Student: The target is a flavin reductase like domain-containing protein from Rubrobacteraceae.

Target sequence: MEEQTRSEILKTIPYGFYITGVVGSDGEANGFTTCWVSQVSFEPQQVVIAVRKDQHTHDLIEQGGVFSLNFLDTDQEDLARKFTQPLQPENGTLAGSPYSTGETGAPLFDEAFANLECQVVGKLEAGDHTVFLGEVAAANLGRPADILTDLDTPMEYGG

Starting minibinder: FYYLNKIFRSEAQIARLEIRLALAKANGASDEEIEKIEKHLRKSKAMLEFYKRQLVKVQNGDDEDDKDVYKFENQ

The predicted pose of the binder on its target:
Amino acid sequence: MEEQTRSEILKTIPYGFYITGVVGSDGEANGFTTCWVSQVSFEPQQVVIAVRKDQHTHDLIEQGGVFSLNFLDTDQEDLARKFTQPLQPENGTLAGSPYSTGETGAPLFDEAFANLECQVVGKLEAGDHTVFLGEVAAANLGRPADILTDLDTPMEYGG
Amino acid sequence: FYYLNKIFRSEAQIARLEIRLALAKANGASDEEIEKIEKHLRKSKAMLEFYKRQLVKVQNGDDEDDKDVYKFENQ
């Protein structure tokens, strides 16, 4: 009863949907769906993401020291679902999703309406996740859009 | 209370989107812009009905492991 109440309250925290792009020290690019994201500083501009410790993409962030955030709009639930599964890079795509690189080397997914590139400047252990602190190094707004949020999909993460 | 919160937020979003759509049409917005608003409105209405169904299931003590809810563990 009390644990169910805590879970229900936690699930009420609103979130958006992103693809986090990562690249390892040997150049392997990958990506995964992220929703636990927040800005945490104005000067310098910094964000945090929480990433499960037991994921290959977690190891890639630690190796490469960078990540991108790729913003998904309200009609991109299928893309958000695709990146919840392990993916193999193929000649500038991840499972058919094309990407480019910018200042950090992290993949910038063409289909996203906006991208941030971040340098990892710190991390914090948070139980089964690592919180990575990223300083924003570059940003691109490709098109106007409304971000896909927890209101727009039966996809859930939290509790 | 979770689904009730979702219902209230969804109803507010739908209301905002209906106004935004009416204004876009009145102001001669592009077909592309109108279609984006219409897609978002259609999705929001579908989600409202989903949350209403989930609320009824929870009020009746039904299993939360409904196949219509996609819980993912890979973040």

Tutor: The structures and binding effects that follow may be plausible, but all are computed rather than measured.

Student: The first round swaps binder Lys43 to Arg and Lys71 to Glu. Lys43 pairs with target Glu77 and hydrogen-bonds to the backbone of target Asp152; Lys71 grazes target Glu156. What happens?

Tutor: The design ranks about level, so the start remains the running best. Arg43 keeps both interactions and reaches target Thr74's backbone, while Glu71 puts like charges together. The effects may be small, or may cancel.

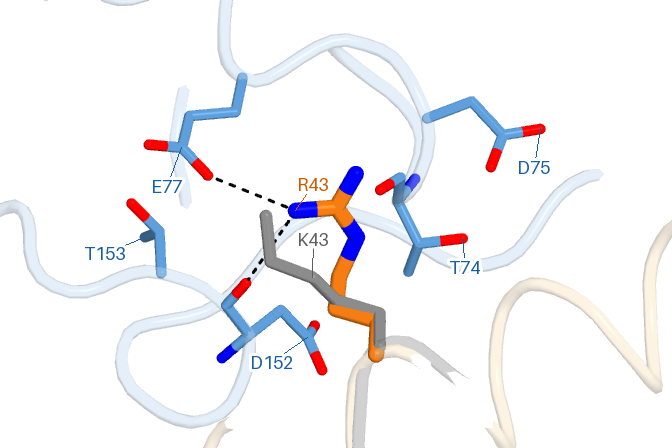
Lys43 to Arg near Thr74, Glu77 and Asp152, with the old side chain gray, the new one orange and target residues blue. In every panel, a dashed line is a polar contact in that particular model; the text goes by what most predictions agree on, which may be fewer bonds.

Student: What about Arg9 to Trp with Met47 to Phe? Arg9 forms a salt bridge with target Asp150 and rests on Leu151; Met47 lies against target residues 152 to 154.

Tutor: That pair is predicted to impair binding. Both rings keep the packing, but tryptophan cannot form the salt bridge, and binder Lys43 trades target Glu77 for Asp75. Either lost charge or added bulk could be responsible.

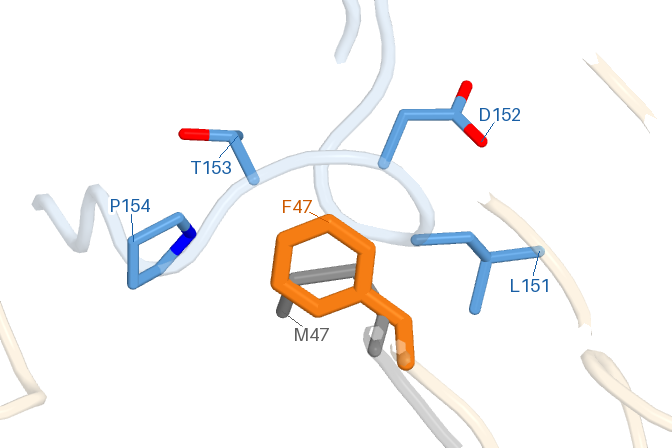
Met47 to Phe beside target Asp152, Thr153 and Pro154.

Student: Next come Gln13 to Glu and Gln75 to Glu. Gln13 hydrogen-bonds to target Asp152 and touches Leu151; Gln75 bonds to the target backbone at Cys35, Trp36, Ala50 and Arg52.

Tutor: It ranks lower. Glu13 loses steady contact, and Glu75 gives up the Ala50 and Arg52 bonds. Unlike glutamine's amide, a carboxylate cannot donate hydrogen bonds, and target Asp152 probably repels it.

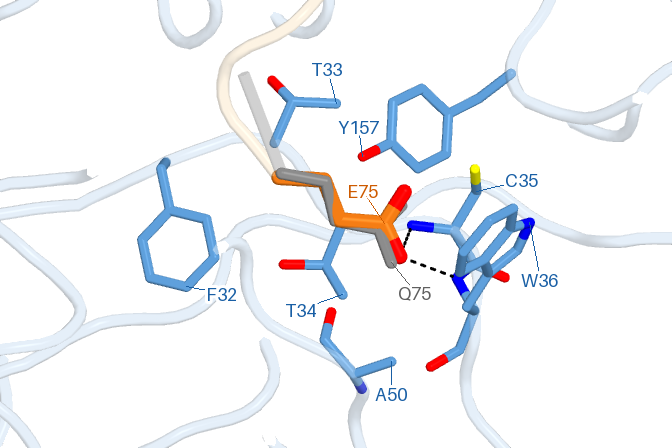
Gln75 to Glu near target Cys35, Trp36 and Ala50.

Student: And Lys36 to Gly with Lys39 to Gln? Lys36 sits near the like-charged target Arg143, and Lys39 only brushes target Asp75.

Tutor: The score scarcely moves, and neither swap is kept. Gly36 has no steady partner, and Gln39 leans on Asp75. Any relief from repulsion may be offset by glycine's poor fit in a helix.

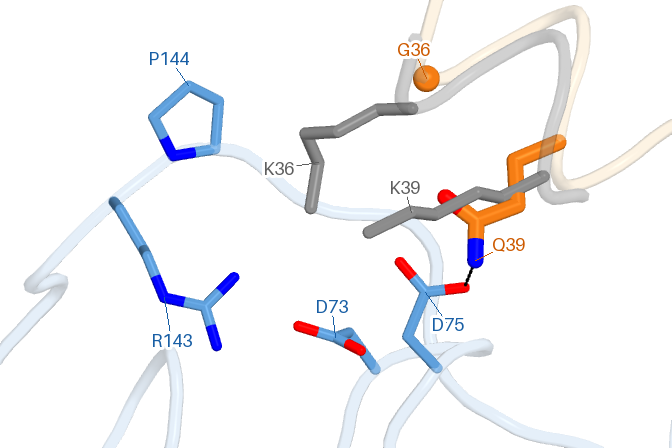
Lys39 to Gln and Lys36 to Gly near target Asp75 and Arg143.

Student: Tyr51, in the binder's second helix, hydrogen-bonds to the backbone of target Asp150 and Leu151. How does Tyr51 to Phe fare?

Tutor: It is superior by the score and becomes the running best. Phe51 packs against Leu151, and binder Tyr3 gains a hydrogen bond to target Glu156. Burying a hydroxyl means stripping away its water, and here the bonds may not repay that cost.

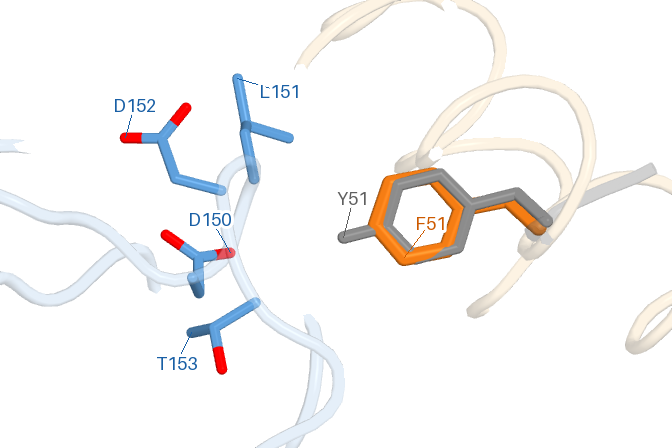
Tyr51 to Phe beside target Asp150 and Leu151.

Student: Now Ser10 to Tyr, Arg20 to Lys, Phe72 to Leu and Gln75 to Val. Ser10 skims target Leu151, and Arg20 pairs with target Asp146. In the binder's tail, Gln75 makes its backbone bonds and Phe72 nestles among target Phe17, Thr33, Thr84, Met155, Glu156 and Tyr157.

Tutor: This ranks far lower, and the binder cannot be placed reliably enough to read new contacts. Shrinking two well-connected tail residues could loosen an anchor, but no one swap can be blamed.

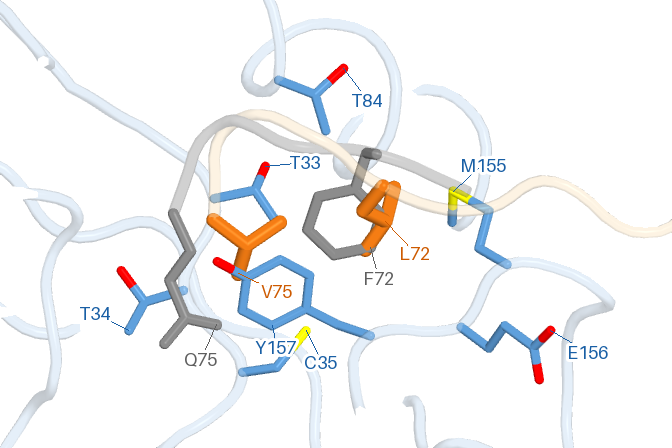
Gln75 to Val and Phe72 to Leu near target Thr33, Cys35 and Tyr157.

Student: What of Arg9 to Phe, Gln13 to Glu, Lys36 to Tyr and Glu73 to Arg? Arg9 holds target Asp150, Pro14 and Leu151, Gln13 bonds to target Asp152, Lys36 neighbors target Arg143, and Glu73's backbone bonds to target Arg52.

Tutor: Together they are inferior by the score. Tyr36 gains contact with target Ala145 and Asp146, but Phe9 keeps only Leu151, Glu13 disengages again, and Arg73 brings positive charge near Arg52. Poorer charge matching is a plausible cause.

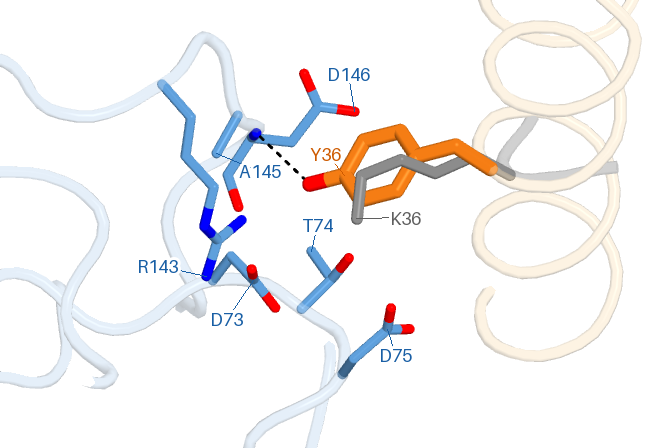
Lys36 to Tyr near target Arg143, Ala145 and Asp146.

Student: In the running best, Lys39 forms a salt bridge with target Asp75. What does Lys39 to Ala do?

Tutor: Predicted binding is essentially unchanged, and the lysine stays. Ala39 hardly reaches Asp75, so that bridge seems to contribute little, perhaps because water competes for both charges.

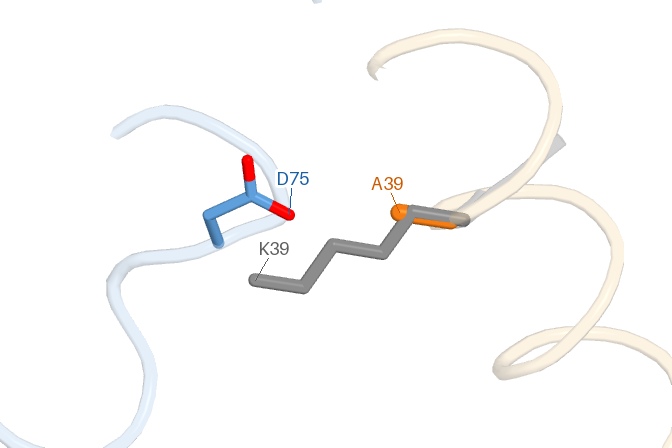
Lys39 to Ala opposite target Asp75.

Student: Then Tyr2 to His with Lys39 to Arg? Tyr2 lies against target Lys11 and Thr12 and hydrogen-bonds to Glu156; Lys39 still pairs with target Asp75.

Tutor: The pair ranks higher, and both carry forward. His2 hydrogen-bonds to target Glu8 through side chain and backbone, and Arg39 keeps the bridge. The smaller polar ring may suit this charged target helix, though its share cannot be separated from arginine's.

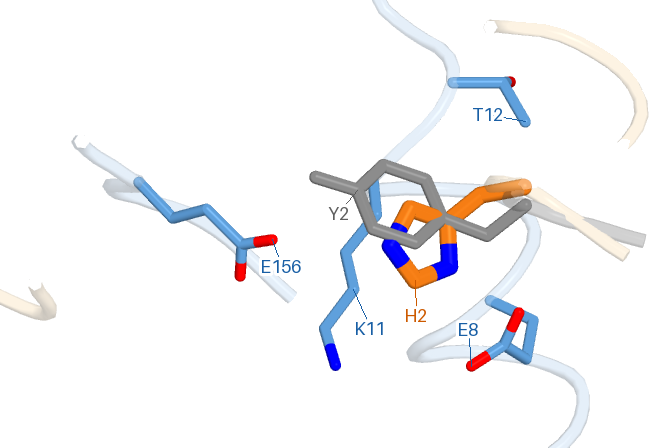
Tyr2 to His near target Glu8, Lys11, Thr12 and Glu156.

Student: Binder Glu49, in the second helix, has no lasting target contact. What comes of Glu49 to Ala?

Tutor: The rank holds steady, and the swap is dropped. Alanine finds no partner either, and suits a helix well.

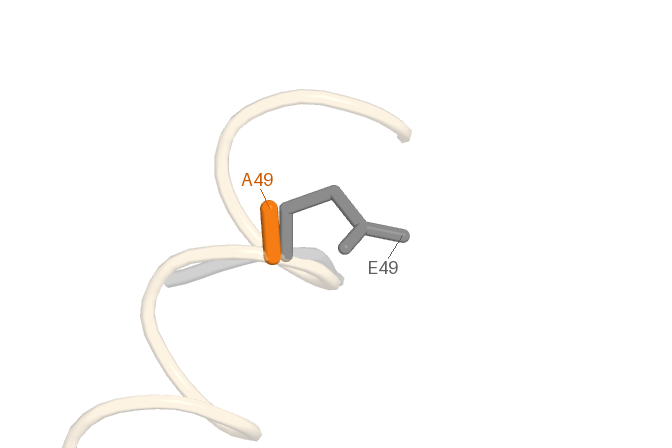
Glu49 to Ala, with no target residue close enough to draw.

Student: And Asp63 to Asn, at a binder loop position also without steady contact?

Tutor: It ties with the running best, which stays. Asn63 is just as unengaged, so charge here appears to matter little.

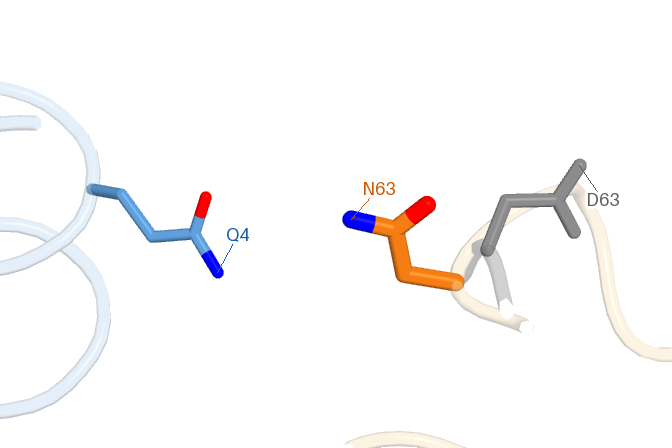
Asp63 to Asn with target Gln4.

Student: Consider Tyr3 to Lys, Lys6 to Phe, Phe72 to Tyr and Glu73 to Phe. Tyr3 bonds to target Glu156, Lys6 pairs with target Asp150, Phe72 fills its pocket, and Glu73's backbone meets target Arg52.

Tutor: They are predicted to impair binding severely. Lys3 and Phe6 lose those interactions, Tyr72 merely grazes target Thr84, and Phe73 rests on that threonine. Binder Tyr70 loses hydrogen bonds too. The pocket may have no room for a hydroxyl, although the other swaps cloud that reading.

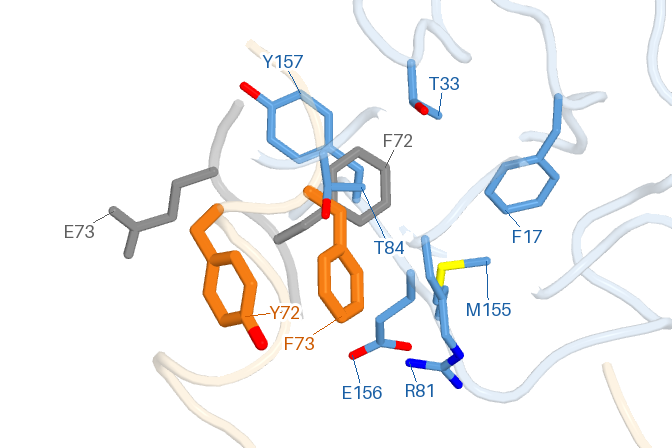
Phe72 to Tyr and Glu73 to Phe near target Phe17, Thr84 and Tyr157.

Student: Binder His40 touches target Thr74 and hydrogen-bonds to Asp152. How about His40 to Tyr?

Tutor: It is neither superior nor inferior by the score, so histidine remains. Tyr40 keeps the bond and adds packing on target Asp146 and Asp152, but binder Lys43 loses its bridge to target Glu77, possibly an even trade.

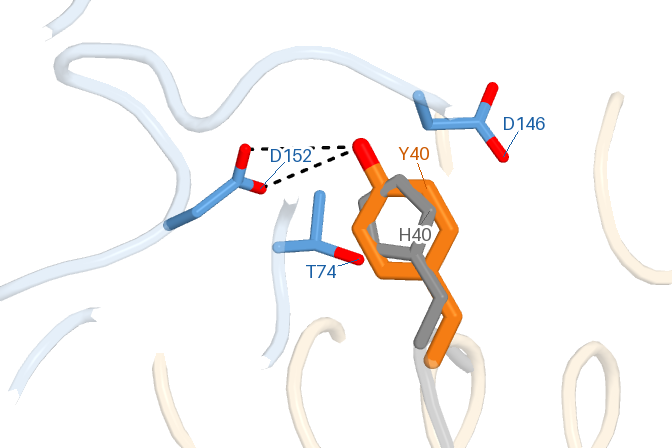
His40 to Tyr among target Thr74, Asp146 and Asp152.

Student: Suppose His40 to Arg comes with Tyr70 to Glu. His40 has those same partners; Tyr70 lies against target Arg81 and Met155 and hydrogen-bonds to Thr84.

Tutor: That design ranks lower. Arg40 bridges to target Asp146 and Glu70 to Arg81, but the side-chain bonds to Asp152 and Thr84 disappear, and Glu70 sits near target Glu77. The new salt bridges apparently cannot make up for what the rings provided.

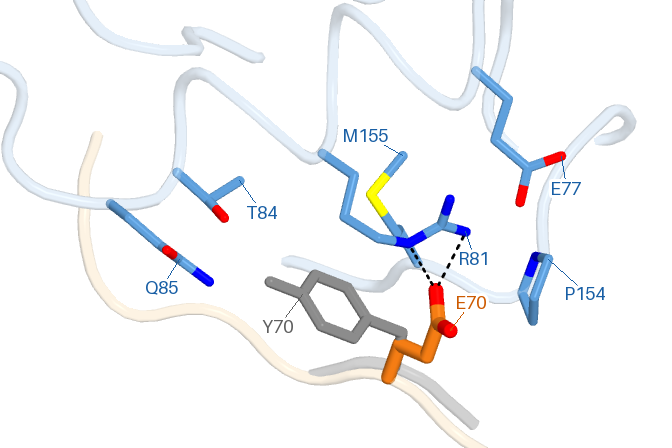
Tyr70 to Glu near target Glu77, Arg81, Thr84 and Met155.

Student: Binder Ser44 makes only glancing contact with target Asp152. What follows from Ser44 to His?

Tutor: Binding is predicted to weaken. His44 reaches target Leu151 and bonds to Asp152, but binder Gln13 loses both those partners, and Lys6 loses its bridge to target Asp150. The larger side chain probably crowds an occupied site.

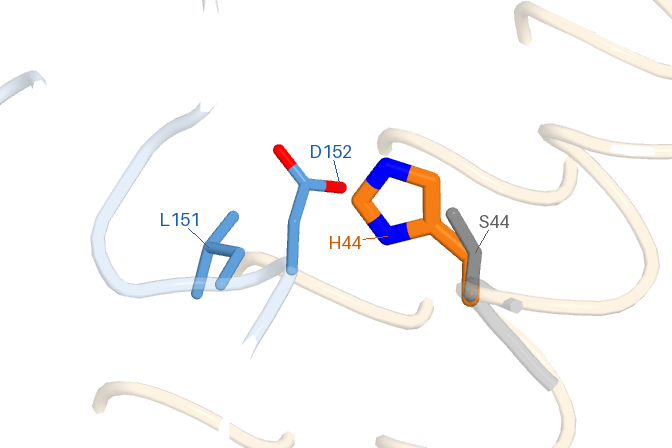
Ser44 to His beside target Leu151 and Asp152.

Student: And Phe50 to Ile, where the binder's ring rests on target Pro154?

Tutor: The ranking barely shifts, and phenylalanine stays. Ile50 loses steady contact, while binder Tyr70 gains a bond to target Gln85. The proline contact looks dispensable, or is compensated for.

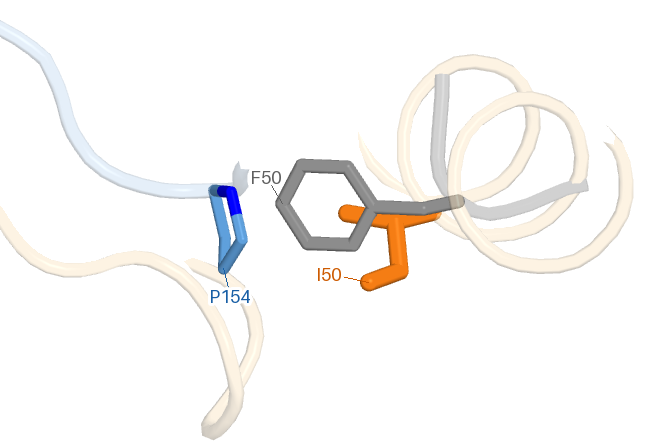
Phe50 to Ile near target Pro154.

Student: Now Lys6 to Asn, Arg39 to Phe, Phe50 to Lys and Phe72 to Tyr. Lys6 and Arg39 pair with target Asp150 and Asp75, Phe50 covers target Pro154, and Phe72 occupies its pocket.

Tutor: This is far inferior by the score. Both bridges vanish, Lys50 still meets Pro154, and Tyr72 makes only faint contacts. Both designs with Tyr72 lose the pocket packing, which casts suspicion on the hydroxyl without isolating it.

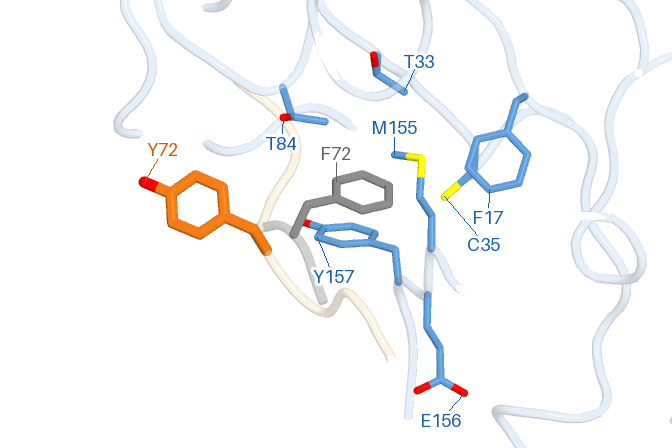
Phe72 to Tyr near target Phe17, Thr33, Met155 and Tyr157.

Student: Binder Phe51 sits against target Leu151. What does Phe51 to Tyr do in this background?

Tutor: It ranks lower. Tyr51 bonds to target Asp150's backbone, but both it and binder Lys6 lose their packing on Leu151. Single swaps in both directions now suggest that nonpolar contact is worth more here than a hydrogen bond.

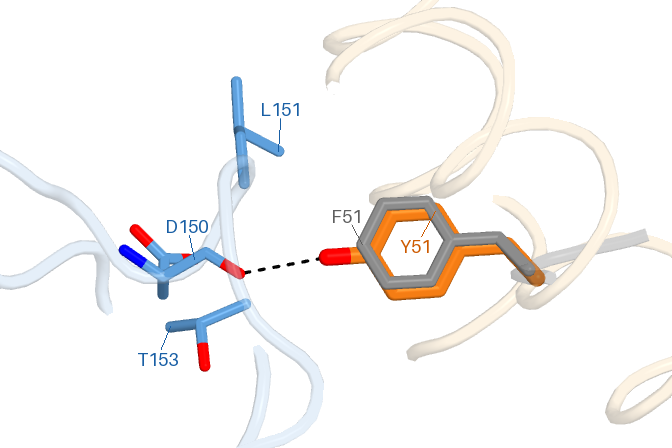
Phe51 to Tyr beside target Asp150 and Leu151.

Student: What about Phe1 to Met, Tyr3 to Trp, Val69 to Leu and Glu73 to Gly? Phe1 touches target Glu8 and Thr12, Tyr3 and Val69 contact target Glu156, and Glu73's backbone bonds to target Arg52.

Tutor: The set is predicted to improve binding and becomes the running best. Met1 packs on target Ile9, while Trp3, Leu69 and Gly73 touch the target only lightly. Binder His2 gains a bond to target Glu156, and Tyr70 gains contacts with target Thr84 and Gln85. Glycine may let the tail settle, but the contacts do not single out a cause.

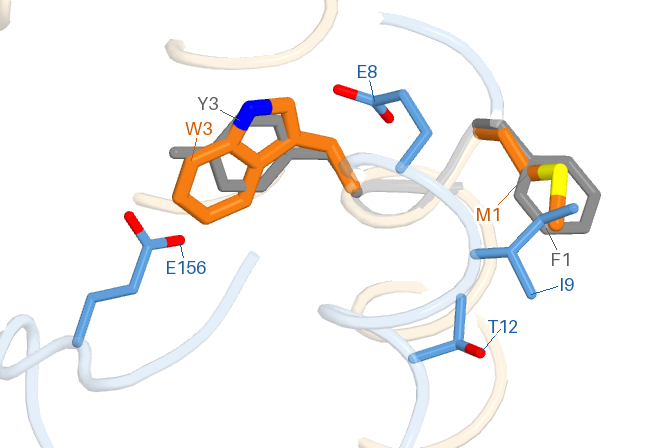
Phe1 to Met and Tyr3 to Trp near target Glu8, Ile9, Thr12 and Glu156.

Student: Which design is best overall?

Tutor: That one, which ranks far higher than the start and has a confidently predicted interface. It carries Tyr51 to Phe, Tyr2 to His, Lys39 to Arg and those four latest swaps.

Final sequence: MHWLNKIFRSEAQIARLEIRLALAKANGASDEEIEKIERHLRKSKAMLEFFKRQLVKVQNGDDEDDKDLYKFGNQ

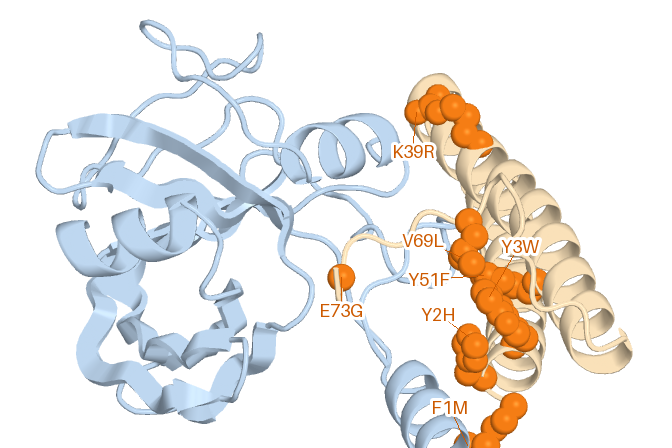
The whole final complex, with the target pale blue, the binder pale orange and side chains that differ from the start as orange spheres.

Student: So what does this target want from a binder?

Tutor: The predictions favor a binder whose helices meet the target's loop from Asp146 to Pro154 with matched charge and nonpolar packing. That means positive side chains at binder positions 6 and 9 for Asp150, 20 for Asp146 and 43 for Glu77, and hydrogen-bonding ones at 13 and 40 for Asp152. Met47 lies along that loop, and Phe51 against Leu151 is the best-supported single choice.

In the tail, they favor Tyr70, whose backbone bonds to target Pro154 and Glu156, and Phe72 in the pocket by target Phe17 and Tyr157. Met1 and His2 appear to suit the target helix around Glu8, though each arrives with other swaps. Binder positions 39, 49, 50 and 63 tolerate the single swaps tried.

The predictions argue against a hydroxyl at 51 and bulk at 44. Less certainly, since the evidence comes from combined swaps, they disfavor acids at 13, 70 and 75, aromatic rings in place of Lys6 or Arg9, and replacing Phe72 with leucine or tyrosine.